The target is an Immunity protein 40 domain-containing protein from Gammaproteobacteria.

Target sequence: MTEADLISLFNDKGVFCGSEFIVNRAYCGDFLQASKSAGFAVIGIEGFYLLKDGSLKPNLDEIADFSDIEDVNNFGEYIEACFKAANRFVVNMNSNGESDGYCFTLTDLES

Starting nanobody, numbered sequentially rather than by an antibody scheme: QVQLQESGGGLVQAGGSLRLSCAASGRTSVIALMGWFRQAPGKEREFVAAVSRRLPRTYYADSVKGRFTISRDNAKNTVFLQMNSLKPEDTAVYYCAGLDDRNYENFKDRWVYWGKGTQVTVSS

A model of the two together, with the target as the first chain:
Amino acid sequence: MTEADLISLFNDKGVFCGSEFIVNRAYCGDFLQASKSAGFAVIGIEGFYLLKDGSLKPNLDEIADFSDIEDVNNFGEYIEACFKAANRFVVNMNSNGESDGYCFTLTDLES
Amino acid sequence: QVQLQESGGGLVQAGGSLRLSCAASGRTSVIALMGWFRQAPGKEREFVAAVSRRLPRTYYADSVKGRFTISRDNAKNTVFLQMNSLKPEDTAVYYCAGLDDRNYENFKDRWVYWGKGTQVTVSS
Repeated sequence: MTEADLISLFNDKGVFCGSEFIVNRAYCGDFLQASKSAGFAVIGIEGFYLLKDGSLKPNLDEIADFSDIEDVNNFGEYIEACFKAANRFVVNMNSNGESDGYCFTLTDLES
Repeated sequence: QVQLQESGGGLVQAGGSLRLSCAASGRTSVIALMGWFRQAPGKEREFVAAVSRRLPRTYYADSVKGRFTISRDNAKNTVFLQMNSLKPEDTAVYYCAGLDDRNYENFKDRWVYWGKGTQVTVSS
């Protein structure tokens, strides 16, 4: 499954801004699970405000970078470690986040 | 500790260019983003531009898009701001700043590393 195939499962649950797909905040937990199931490590999450004119503005307070996670023996363990960190972000976002949607940065073995 | 040191500020005529540098030292692994804020006299500090330390992401304020370019040299832990087509409105103290990589579970006050600032003055 490609990243494009994964995103197509969420077509009605987010919006594109250029080439970037922004997942509506309500579906970020589902997207995170689908990403892991598809064999991707989630290495970054970035929040966005949806403005009244339809444009997107980055929320510089809601940015996370998990790419430097260590103490893993293989890519499968890397996926799990990134997922745990990303899941903590998403749980906190549900309670305290102000962004309307989030961009997920993914990587796999072929990247 | 993290230290951020700006350089490259100065006086330039409108339409001119300047290049700012910010070198980070100390425990730089705690920084997710490095970038620039600016503050003119009597105004609130405002975001200018930032770049992710590890991810391929750059961020710009609308007022500087197309005129300013942020870049990085990770080997030197240095970020650069190329400022072209400068306007008198760009006159401010420019601060290098860093976003804390470890505090993403608190979505407040995450820009915690700050340089001392460098003055940019654009004359008409």

All structures and binding effects here are predictions from modelled interfaces, not measurements.

## Positions 54 and 59

With tyrosine in place of Arg54 and phenylalanine in place of Tyr59, both in the nanobody's CDR2, predicted binding favors the starting design, which remains the lead. Arg54 forms salt bridges with the target's Asp65 and Asp68 and a hydrogen bond to Ser67, while tyrosine only rests against Asp68. Phe59 keeps the contacts with target Pro58, Leu60 and Ile63 but has no hydroxyl to bond with Glu46. Either loss could be responsible.

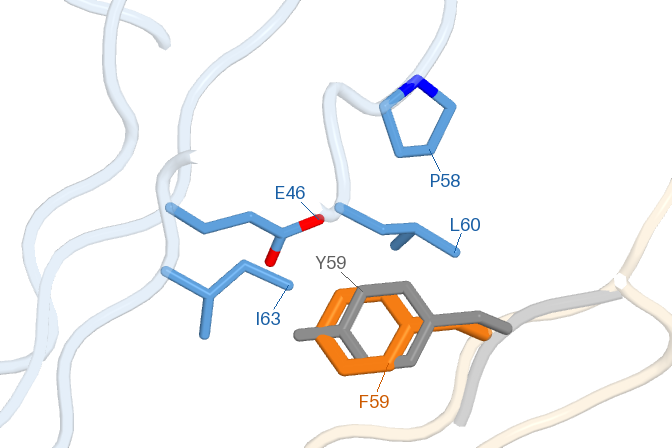
Phenylalanine in place of Tyr59 near Glu46, Pro58, Leu60 and Ile63, with the old side chain gray, the new one orange and target residues blue. In every panel, a dashed line is a polar contact in that particular model; some don't hold up in repeat predictions, and the text doesn't count them.

## Positions 57 and 106

Tyrosine in place of Arg57 in CDR2, together with isoleucine in place of Asn106 in CDR3, moves predicted binding upward, and this variant becomes the current lead. Position 57 gives up salt bridges to the target's Glu20 and Glu46, but the ring lies against Glu46 and Ile63 and still hydrogen-bonds to Thr105. Residue 106 only grazes target Asn92 in either form. The pair alone cannot show which replacement matters.

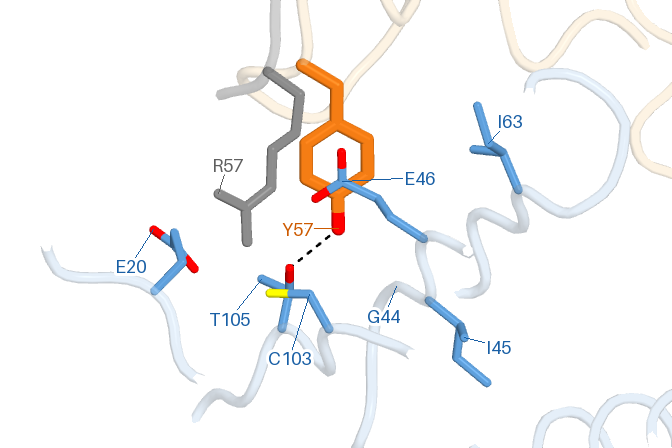
Tyrosine in place of Arg57, near target Glu20, Glu46, Ile63 and Thr105.

## Position 54

With lysine in place of Arg54, the nanobody is predicted to bind more weakly, so the lead stands. Lysine keeps the salt bridge to target Asp68 but loses the one to Asp65, although the backbone of the binder's Leu55 gains a hydrogen bond there. Arginine's broad, forked tip probably spans the two aspartates better than a single amino group can.

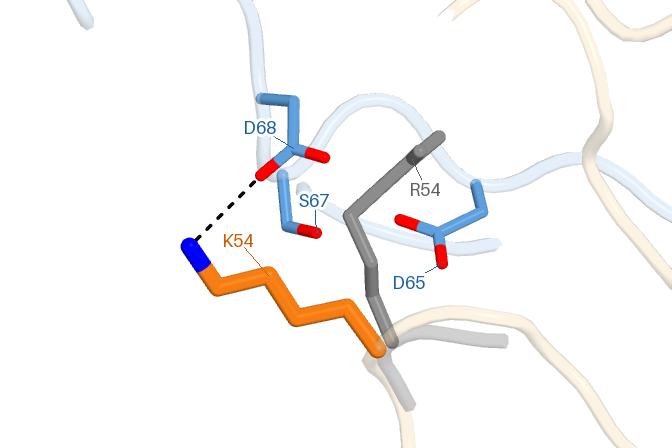
Lysine in place of Arg54, near target Asp65, Ser67 and Asp68.

## Position 99

Alanine in place of Leu99 in CDR3 has the predicted advantage over the current lead and takes over. Leucine only brushes the target's Leu60 and Ile63, and alanine makes no lasting contact.

Elsewhere, the binder's Ser52 and the Leu55 backbone engage target Asp65, Tyr104 shifts from Ala64 to Ala85, and Phe107 leaves Glu62 and Phe89. The smaller side chain may let the loops settle differently, so the benefit looks indirect.

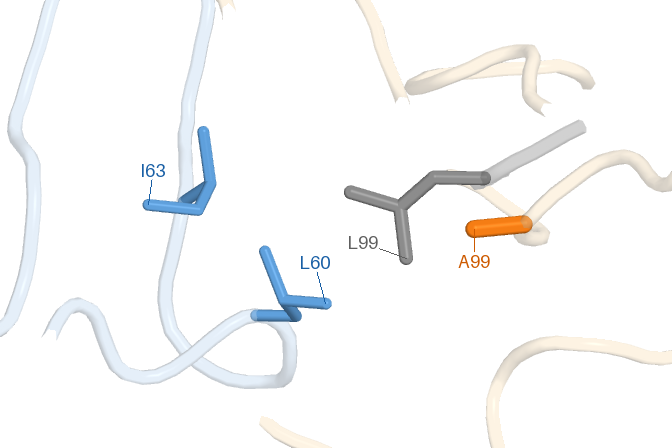
Alanine in place of Leu99, near target Leu60 and Ile63.

## Position 32

Leucine in place of Ala32 in CDR1 raises predicted binding, making this variant the current lead. Alanine has no consistent contact, whereas leucine reaches the target's Ile63, taking over from neighboring Leu33. The binder's Arg54 trades a backbone hydrogen bond to Asp65 for salt bridges with Asp65 and Asp68, and Ser52 loses its contact. A better hydrophobic fit against Ile63 plausibly contributes.

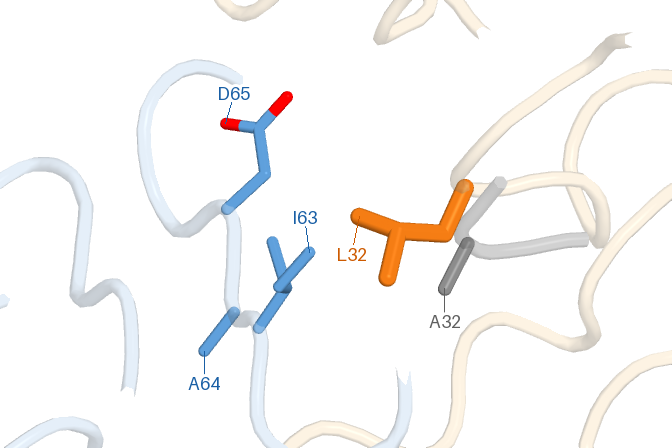
Leucine in place of Ala32, near target Ile63, Ala64 and Asp65.

## Position 110

Given proline in place of Arg110 in CDR3, the nanobody is expected to bind much more weakly, and the lead is unchanged. Arginine lies against target Asp61 and hydrogen-bonds to the backbone of Asp61 and Ile63. Proline cannot donate such bonds and may also distort the loop, though the variant has no reliable modelled position in which to check this.

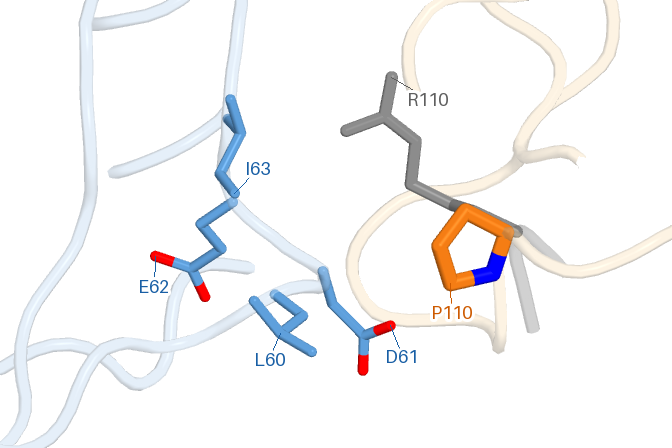
Proline in place of Arg110, laid onto the earlier design's pose near target Asp61 and Ile63.

## Position 59

Histidine in place of Tyr59 leaves the current lead far ahead in predicted binding. Histidine keeps the hydrogen bond to target Glu46 and the contacts with Pro58 and Leu60, but it no longer reaches Ile63. The hydrogen bond alone appears insufficient: the larger, less polar tyrosine ring probably covers this hydrophobic patch better.

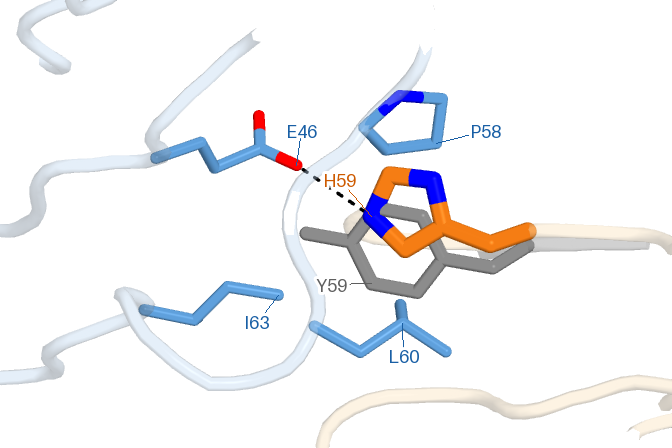
Histidine in place of Tyr59, near target Glu46, Pro58, Leu60 and Ile63.

## Position 57

Restoring arginine in place of Tyr57 sends predicted binding sharply downward, so tyrosine stays. The salt bridges to target Glu20 and Glu46 return and the hydrogen bond to Thr105 persists, but the contact with Ile63 disappears.

This isolates one half of the earlier pair and supports tyrosine's value in the current lead. Covering Ile63 seems to be worth more here than pairing charges, which must compete with water.

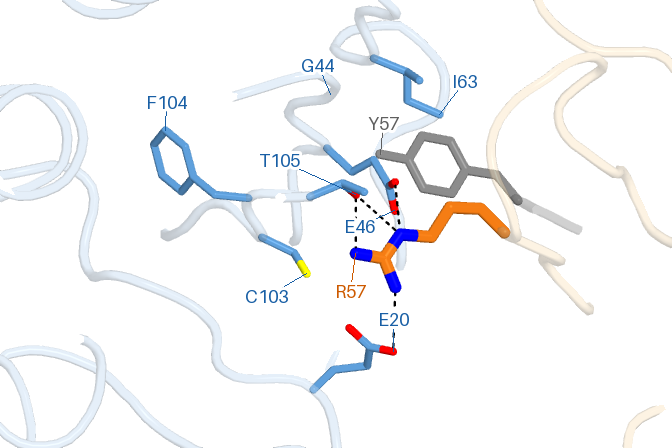
Arginine in place of Tyr57, near target Glu20, Glu46, Ile63 and Thr105.

## Positions 55 and 105

With valine in place of Leu55 in CDR2 and lysine in place of Glu105 in CDR3, the nanobody is predicted to bind far more weakly, and neither is kept. In the lead, Leu55 nestles against target Ile43 and Asp65, while Glu105 hardly meets Asn92. The variant cannot be placed with confidence. Valine's shorter reach could be the cause, but so could the charge reversal.

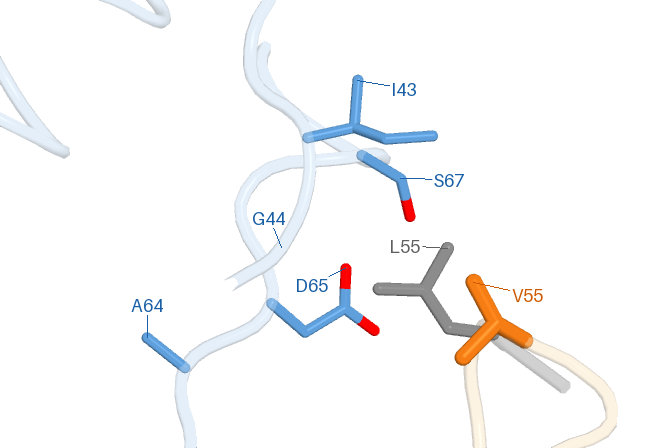
Valine in place of Leu55, laid onto the earlier design's pose near target Ile43 and Asp65.

## Position 105

Glutamine in place of Glu105 roughly ties with the current lead in predicted binding, and glutamate is retained. The neutral amide sits more fully against target Asn92, to no clear benefit. A negative charge seems unnecessary at this position.

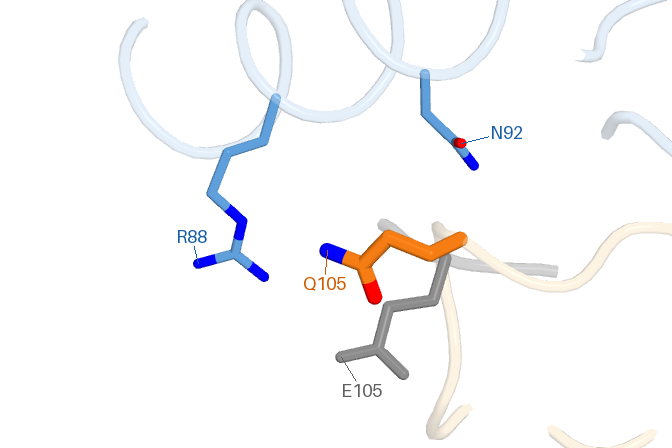
Glutamine in place of Glu105, near target Arg88 and Asn92.

## Position 107

Tyrosine in place of Phe107 in CDR3 leaves predicted binding about level, and the lead stays. Both rings only skim the target's Asp61, and the added hydroxyl finds no steady partner.

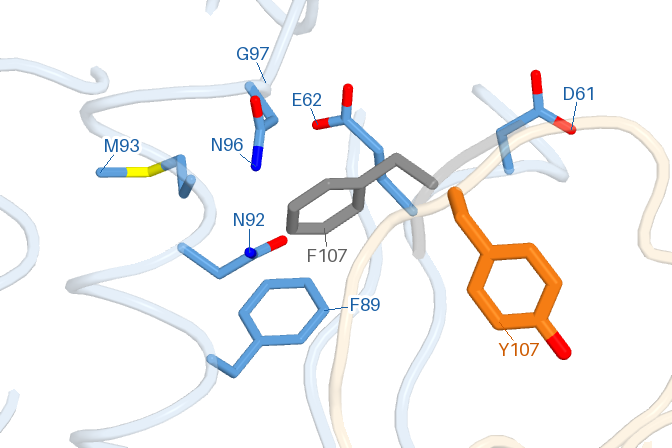
Tyrosine in place of Phe107, near target Asp61, Glu62, Phe89 and Asn96.

## Position 33

With glutamate in place of Leu33 in CDR1, modelled binding is much weaker, so leucine remains. Leu33 only lightly touches target Leu60 and Ile63, and the variant has no dependable binding pose. A negative charge is probably costly beside hydrophobic residues on such an acidic surface, even where direct contact is slight.

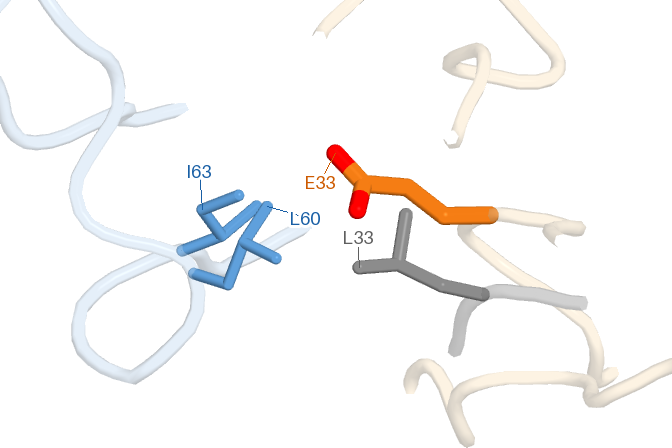
Glutamate in place of Leu33, near target Leu60 and Ile63.

## Positions 57 and 59

Threonine in place of Tyr57 and leucine in place of Tyr59 give the current lead a large predicted advantage, and it stands. Together the tyrosines cover target Pro58, Leu60 and Ile63 and hydrogen-bond to Thr105 and Glu46. The smaller side chains likely cannot reproduce this, but the variant's placement is uncertain and the two effects cannot be separated.

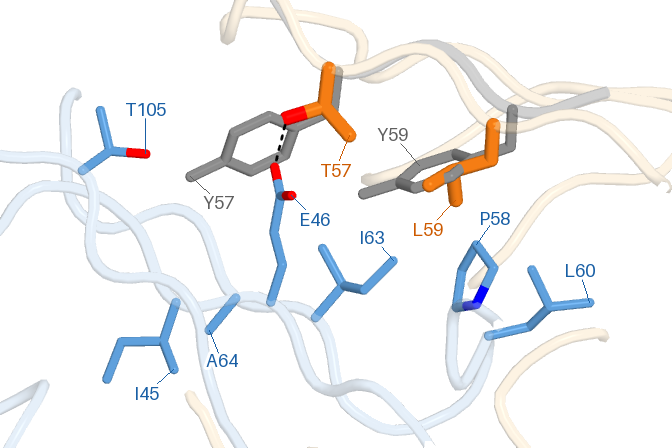
Threonine in place of Tyr57 and leucine in place of Tyr59, near target Glu46, Pro58, Leu60, Ile63 and Thr105.

## Position 55

Histidine in place of Leu55 drives predicted binding steeply downward and is not carried forward. Leucine fits against target Ile43 and Asp65, whereas the histidine variant yields no trustworthy arrangement. A flat, polar ring may be a poor match for Ile43. This single replacement shows that position 55 is sensitive in its own right.

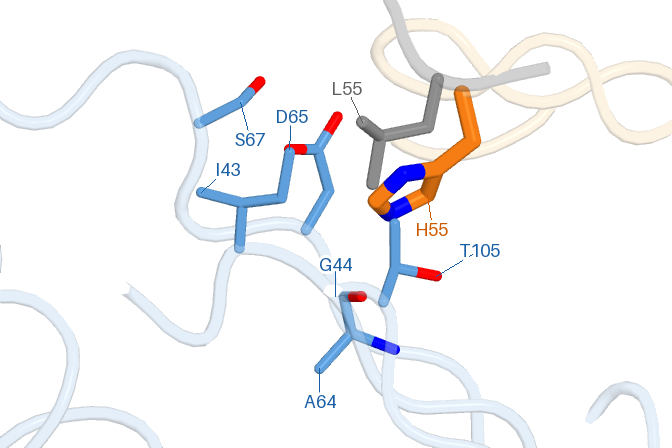
Histidine in place of Leu55, laid onto the earlier design's pose near target Ile43 and Asp65.

## Positions 32 and 59

With histidine in place of Leu32 and phenylalanine in place of Tyr59, the nanobody is expected to bind much more weakly, and the lead holds. The pair puts a polar ring where leucine meets target Ile63 and removes the hydroxyl that bonds to Glu46. No convincing pose emerges. Phe59 has now appeared in two weaker variants, but never alone, so its share remains unknown.

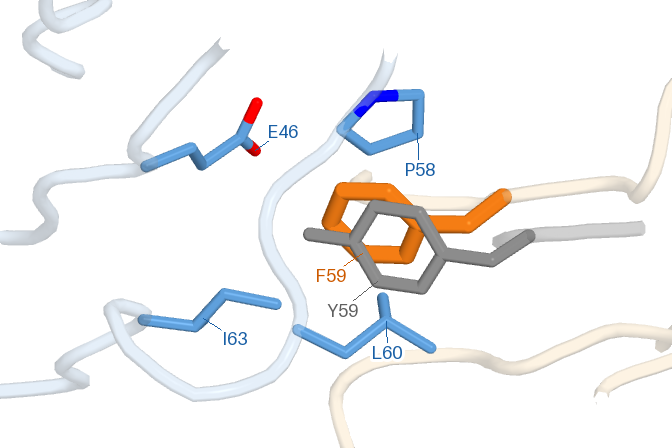
Phenylalanine in place of Tyr59, near target Glu46, Pro58, Leu60 and Ile63.

## Position 107

Tryptophan in place of Phe107 comes out about even with the current lead in predicted binding, so phenylalanine stays. Where phenylalanine grazes target Asp61, the larger ring settles against Asn96, while the binder's Lys108 loses its salt bridge to Glu98. These changes may cancel, or both may matter little.

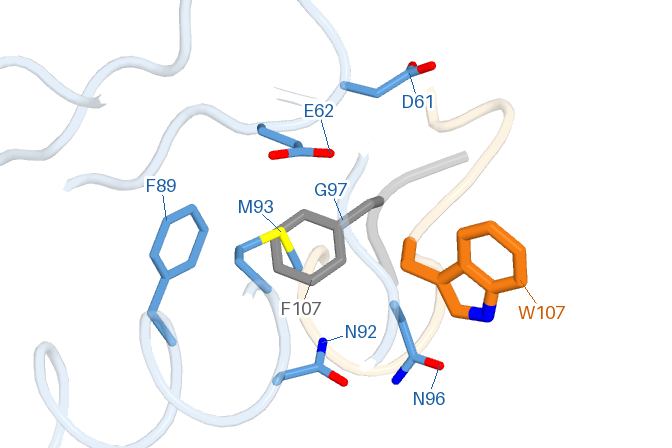
Tryptophan in place of Phe107, near target Asp61, Phe89, Asn92 and Asn96.

## What this target wants

The best design carries Leu32, Tyr57, Ala99 and Ile106. It is predicted to bind far better than the starting nanobody, with a confidently modelled interface.

Final sequence: QVQLQESGGGLVQAGGSLRLSCAASGRTSVILLMGWFRQAPGKEREFVAAVSRRLPYTYYADSVKGRFTISRDNAKNTVFLQMNSLKPEDTAVYYCAGADDRNYEIFKDRWVYWGKGTQVTVSS

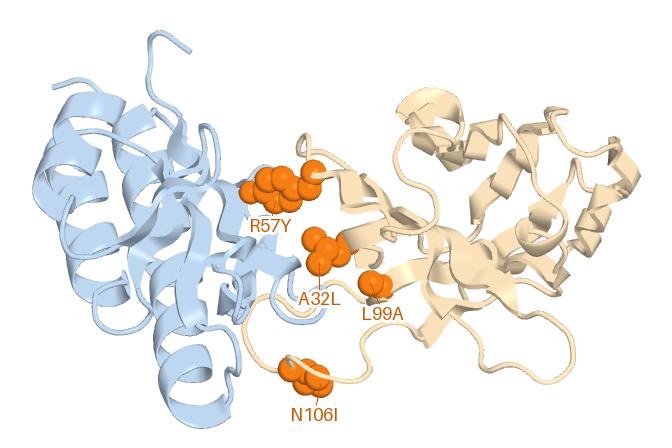
The whole final complex, with the target pale blue, the binder pale orange and side chains that differ from the start as orange spheres.

The predictions favor hydrophobic cover over the target's Pro58, Leu60 and Ile63. On the binder, that means leucine at 32 and tyrosines at 57 and 59, whose rings pack while also hydrogen-bonding to target Thr105 and Glu46. Leucine at 55 suits target Ile43. Framework Phe47 against Leu60 and CDR3 Tyr104 against Phe66 and Ala85 add contacts, though neither was varied.

Positive charge is favored at specific sites: arginine at 54 to span target Asp65 and Asp68, and arginine at 110 to bond with the backbone of Asp61 and Ile63. Alanine is preferred to leucine at 99, while 105 tolerates glutamine and 107 accepts other aromatic rings.

The predictions argue against arginine at 57 despite its salt bridges, lysine at 54, histidine at 55 or 59, glutamate at 33 and proline at 110. Acidic as this target is, added charge appears to be no substitute for covering its hydrophobic patch.